Client: What is the target, and where is its binding site?

Consultant: It is a bacterial chemoreceptor zinc-binding domain-containing protein, possibly just one domain of it. The site is mostly helical, with hydrophobic side chains among charged ones. All structures and outcomes here are computed predictions, with no laboratory measurement.

Client: The target sequence is MDLVEAIQRHAEWKIKFISAMSQHQTLDPVILAKDNYCELGKWLHGEGKTKFGNLSSHAGCVLSHAAFHAEAGKVAQAINAKNYIEAENMLKNGTPYSDAADEIAGAIMKLKNEAKL

The starting minibinder, with two helices facing the site, is MSSSRFSSEASREFARRMLEYIEEVMKRLIARAKAQGDDEAMRRFVRRAHELIQNPGDFDFPQ

A model of the two together, with the target as the first chain:
């Protein structure tokens, strides 16, 4: 599992949401809210749990990752409702989404360091 | 395909704002890697930032 790429991909969701609003794209909030469809989620619940599930940073990463996807689903719902002012406000610093994005980036980096990956 | 989205003043302003968001996101990742002393991650994030700025491709969500 490439954890640096995982940090990058999750941080880039903000950019993808802004682009989706520009293109009036319809998203799938139910799928985006699930923490087990992305490559990181599959790894955290599979091989990553088997190899590193004894590390507290693994449990922290699982929790932070699920919280990030829950917030991402809320942003997608706002975009689908065409509430673009609301959706962009949800992406600003100091919001639940922005805080969850910071937490998952930090949690992945902590797991990477403890697992020596 | 995305050229039609820059045919108006609003489209050009949105493109400028997209670059600002790219810069904001990537600067935060670079700062995080630097704070952790992870030089490899920092260099990879710098390279990704340049890729996004030079080739702002389709930002559709993965299906």

What happens when the binder gets M18K, V25A and L29Y?

Consultant: Binder M18 rests on target I15, I18 and S19, V25 on A11, K14 and I15, and L29 on I7 and A11. This mutant is a far poorer predicted binder, with no reliable pose. Changing charge and size together probably spoils the hydrophobic fit.

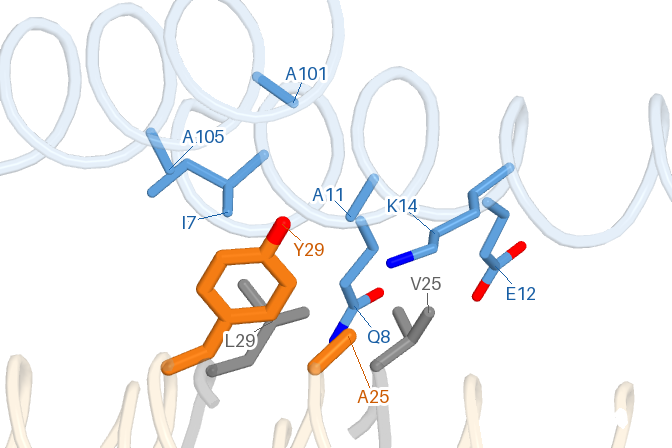
L29Y and V25A near target I7, A11 and K14, with old side chains gray, new ones orange and target residues blue. The close-ups each come from a single predicted structure, whose polar contacts are dashed; the description keeps to bonds found in a majority of the models.

Client: What about D38N, R44K and L52Y?

Consultant: D38 forms a salt bridge with target K112, R44 pairs with D2 and touches V4, and L52 lies against E12. The modelled interaction gets much weaker, and the binder's placement becomes uncertain. Losing the charge at 38 may contribute.

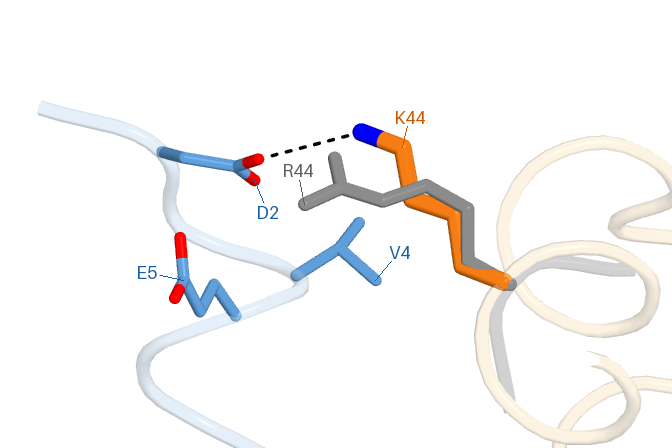
R44K beside target D2, V4 and E5.

Client: And R5L, E24D and D38E?

Consultant: R5 has no lasting contact, while E24 and D38 pair with target K14 and K112. The set is predicted to be very damaging, leaving no trustworthy pose. Both acids keep their charge, so side-chain length may matter.

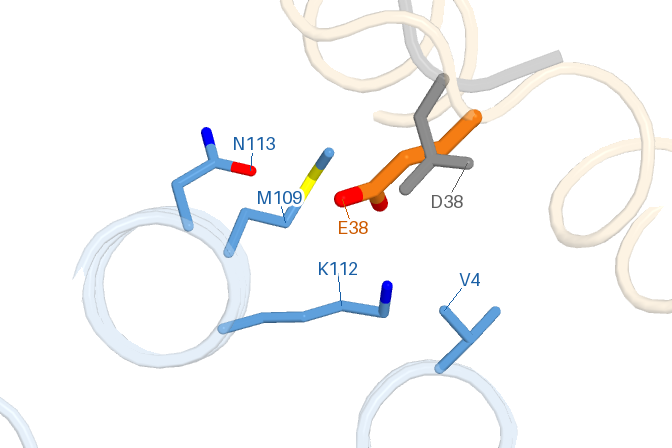
D38E near target M109, K112 and N113.

Client: How do R17L, R44N and F59I fare?

Consultant: R17 and R44 pair with target E88 and D2, and F59 covers I15 and K16. Together the substitutions are predicted to diminish binding. L17 touches target I18, N44 keeps V4, and I59 adds E12. Both arginine salt bridges go, as do binder Y21's hydrogen bond to E88 and E24's pairing with K14, perhaps too many polar losses at once.

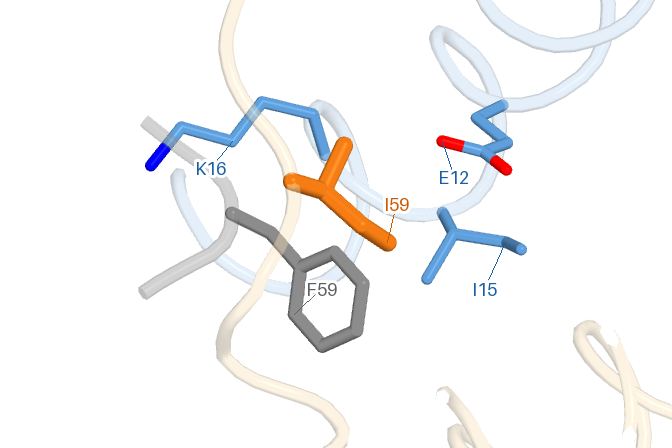
F59I near target E12, I15 and K16, with the old binder laid onto the new pose.

Client: What of R5A, I22L and V25F?

Consultant: R5 has no steady partner, I22 touches target I15, and V25 sits against A11, K14 and I15. The result is a poorer predicted binder. L22 keeps I15, but the pose shifts and F25 meets target A11, A101 and D102. The ring may be too bulky for valine's place.

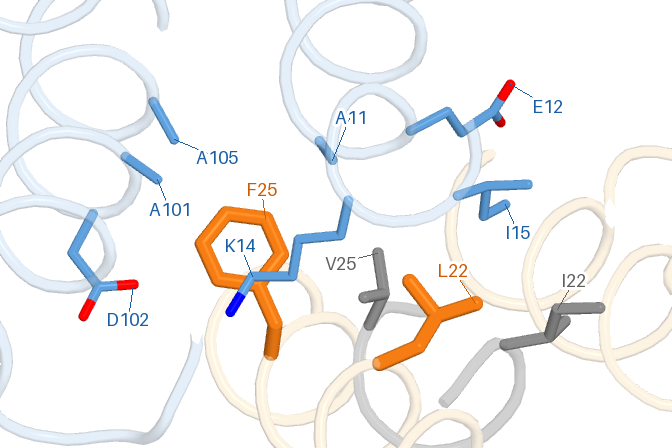
V25F and I22L near target A11, I15, A101 and D102.

Client: Suppose R5F comes with R48Q?

Consultant: R5 is free of the target, while R48 lies on Q8 and pairs with E12. Predicted binding falls sharply. F5 remains unengaged, and Q48 hydrogen-bonds to target Q8 but loses the salt bridge. That loss is a plausible cause, though the binder's tail also sheds contacts.

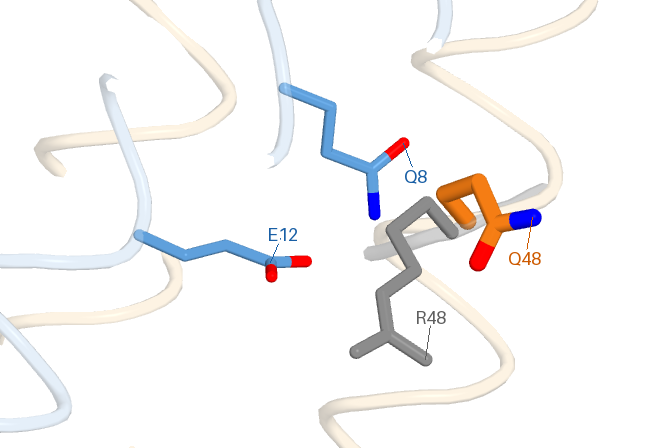
R48Q beside target Q8 and E12.

Client: What do R28Q and D38Y do?

Consultant: R28 pairs with target D102, and D38 with K112. The substitutions are predicted to be very harmful, and no dependable pose emerges. Neither replacement is charged, so either lost salt bridge could be responsible.

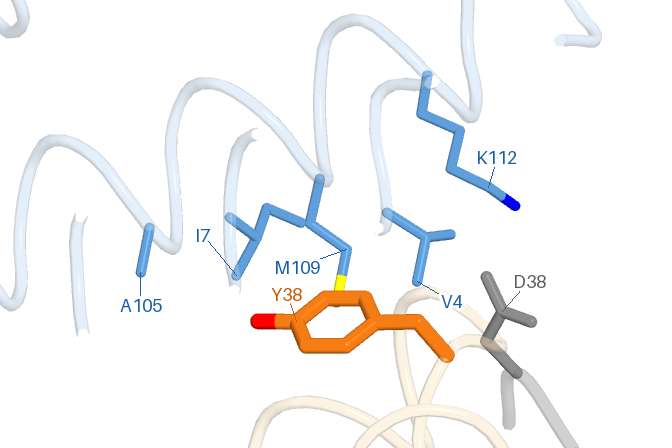
D38Y near target M109 and K112, with the mutant laid onto the earlier design's pose.

Client: And E24A, V25T and R44N?

Consultant: E24 and R44 pair with target K14 and D2, while V25 meets A11, K14 and I15. The modelled interaction weakens greatly. A24 loses contact, T25 keeps only A11 and I15, and N44 only V4. Losing two salt bridges while adding a hydroxyl to a hydrophobic patch is probably costly.

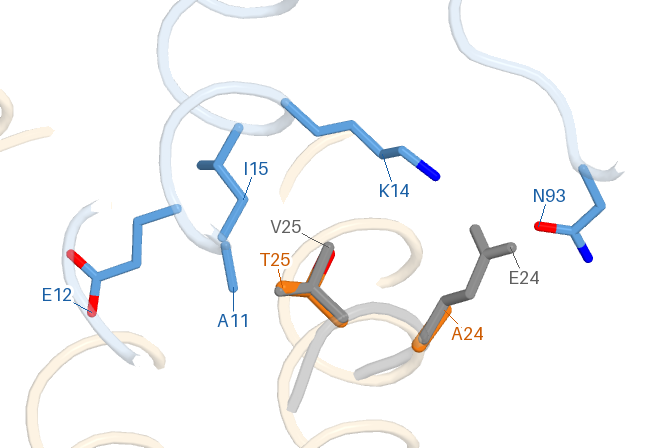
V25T and E24A near target A11, K14 and I15.

Client: How about F14D, R44M and F61L?

Consultant: F14 touches target S22, R44 meets D2 and V4, and F61 spreads across W13, K16, F17, L27 and L32. These are predicted to be tolerated, with little change. D14 only grazes S22, M44 keeps V4, and L61 keeps just K16. The two rings and the D2 salt bridge appear dispensable. The starting binder remains the best design so far.

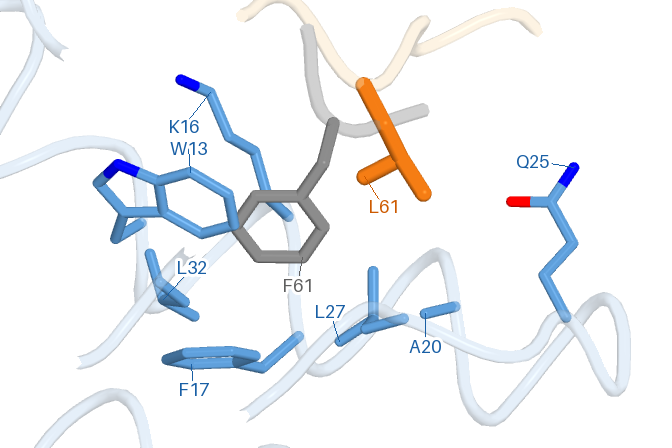
F61L near target W13, K16, F17, L27 and L32.

Client: What happens with Y21N and R32L?

Consultant: Y21 lies on target K14 and I18 and hydrogen-bonds to E88, and R32 rests on A105 and G106. The pair is predicted to boost binding, and both carry forward. N21 keeps only I18, while L32 adds target M109 to its predecessor's contacts. Leucine plausibly suits that nonpolar patch better, but neither substitution is isolated.

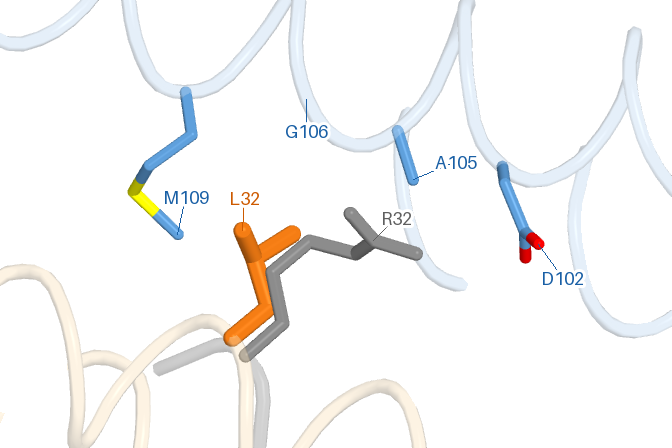
R32L beside target A105, G106 and M109.

Client: From there, what about E24D, D38F and R44L?

Consultant: E24 now meets target N93 as well as K14, D38 pairs with K112, and R44 meets D2 and V4. This is a much poorer predicted binder, without a credible pose. Every replacement of D38 has accompanied such a collapse, which casts suspicion on that position without proving it the cause.

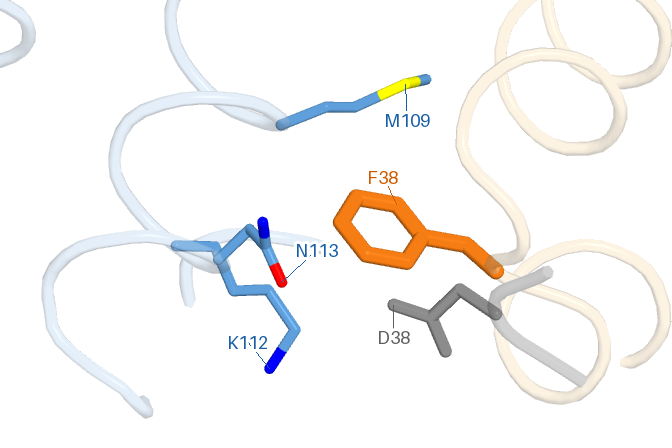
D38F near target M109, K112 and N113.

Client: And F59A, F61W and P62W in the tail?

Consultant: F59 covers target I15 and K16, F61 occupies the patch around W13, and P62 grazes K16. The modelled interaction is about as strong as in the best design so far, so none is kept. A59's backbone hydrogen-bonds to target K16, W61 keeps most of the patch, and W62 reaches W13, I31, L32, Y37 and C38. Extra aromatic contact here seems to bring no net gain.

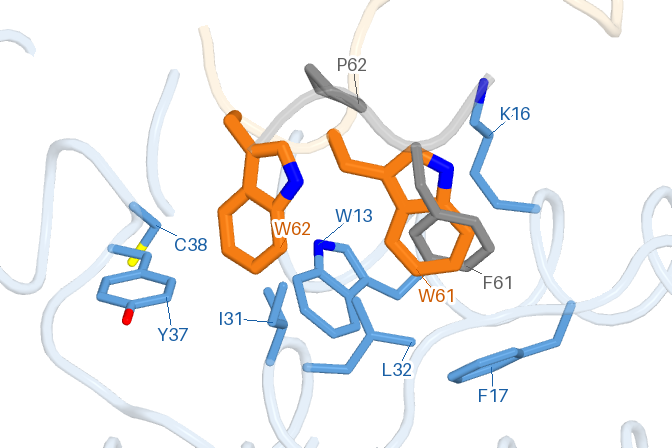
F61W and P62W near target W13, F17, L32 and Y37.

Client: What comes of M26Y, F59L and F61A?

Consultant: M26 has no stable contact, F59 lies on target I15 and K16, and F61 on the W13 patch. The mutant is a better predicted binder and becomes the best design so far. Y26 settles against target Q8 and E12, hydrogen-bonding to E12. L59 adds E12, and A61 lets go entirely. Tyrosine's reach and hydroxyl may explain the gain, though all three substitutions could contribute.

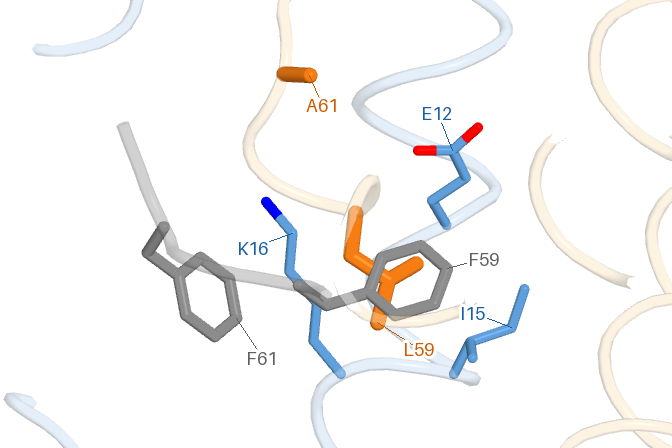
F61A and F59L with target E12, I15 and K16, the old binder laid onto the new pose.

Client: Building on that, R17Y and V25I?

Consultant: R17 touches target I18 and pairs with E88, and V25 meets A11, K14 and I15. The pair is predicted to be harmless, though no improvement. I25 keeps valine's contacts, probably because it is similarly branched and nonpolar. Y17 keeps only I18, and binder E24 loses K14, so neither salt bridge looks essential here.

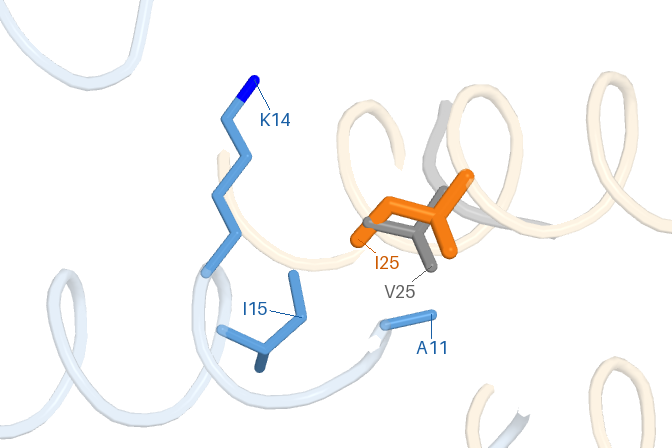
V25I beside target A11, K14 and I15.

Client: What about S3L, F14Q and Q36S?

Consultant: S3 has no regular partner, F14 touches target S19 and S22, and Q36 touches M109. Predicted binding hardly changes. L3 stays unengaged, Q14 hydrogen-bonds to S22, and S36 keeps M109. These edge positions seem permissive.

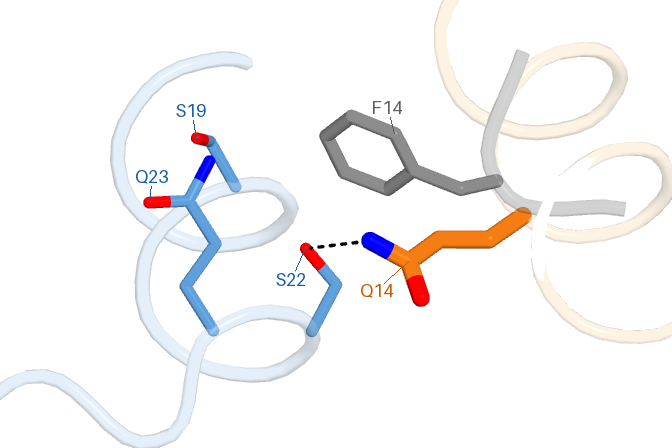
F14Q near target S19, S22 and Q23.

Client: And S7V with R28K?

Consultant: S7 makes no sustained contact, and R28 pairs with target D102. Both are predicted to be tolerated, without a gain. V7 stays free, while K28 retains D102 and hydrogen-bonds to target N93. Either positive side chain apparently serves.

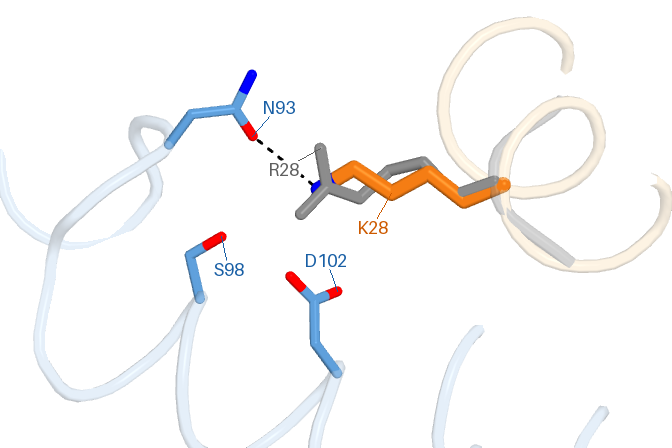
R28K near target N93, S98 and D102.

Client: How do E9N and Q36S fare?

Consultant: E9 has no steady contact, and Q36 lies on target M109. The modelled interaction stays much the same. N9 remains uninvolved and S36 keeps M109, so little is likely at stake. Binder Q63 gains a backbone hydrogen bond to target R9, with no evident benefit.

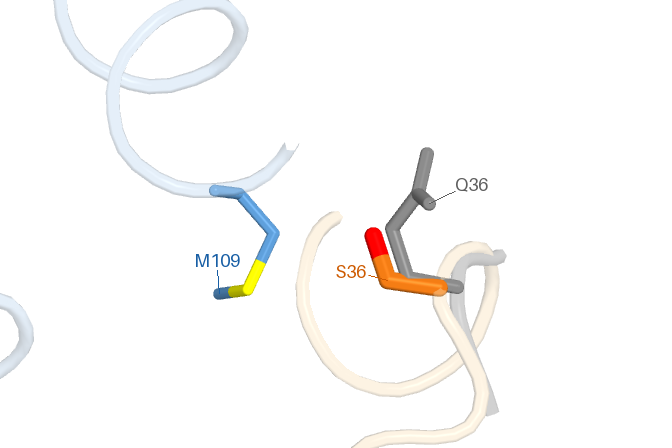
Q36S beside target M109.

Client: Which design is best overall?

Consultant: The one carrying Y21N, M26Y, R32L, F59L and F61A. It is a far better predicted binder than the start, with a confidently modelled interface. Its sequence is MSSSRFSSEASREFARRMLENIEEVYKRLIALAKAQGDDEAMRRFVRRAHELIQNPGDLDAPQ

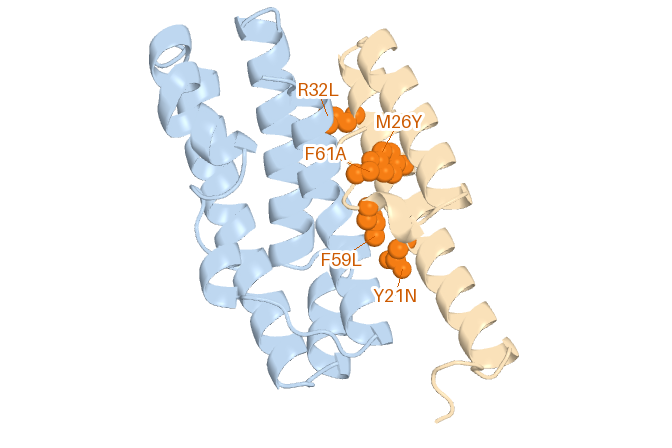
The whole final complex, with the target pale blue, the binder pale orange and side chains that differ from the start as orange spheres.

Client: So what does this target want from a binder?

Consultant: The predictions favor a hydrophobic core, with binder M18, I22, V25, L29 and F45 covering target V4, I7, A11 and I15. Valine or isoleucine suits position 25, whereas alanine, threonine and phenylalanine appear only in poorer predicted binders. The improved designs bring leucine at 32 against target A105, G106 and M109, then tyrosine at 26 and leucine at 59 against E12, with smaller residues at 21 and 61.

Around that core, the predictions favor aspartate at 38 for target K112, glutamate at 24 near K14, arginine at 48 for E12, and a positive charge at 28 for D102. Binder positions 14, 36 and 61 are forgiving. Avoid bulk or polarity at 25, replacing D38, and removing several salt bridges together. Every mutant combines substitutions, so each single-position preference remains an inference.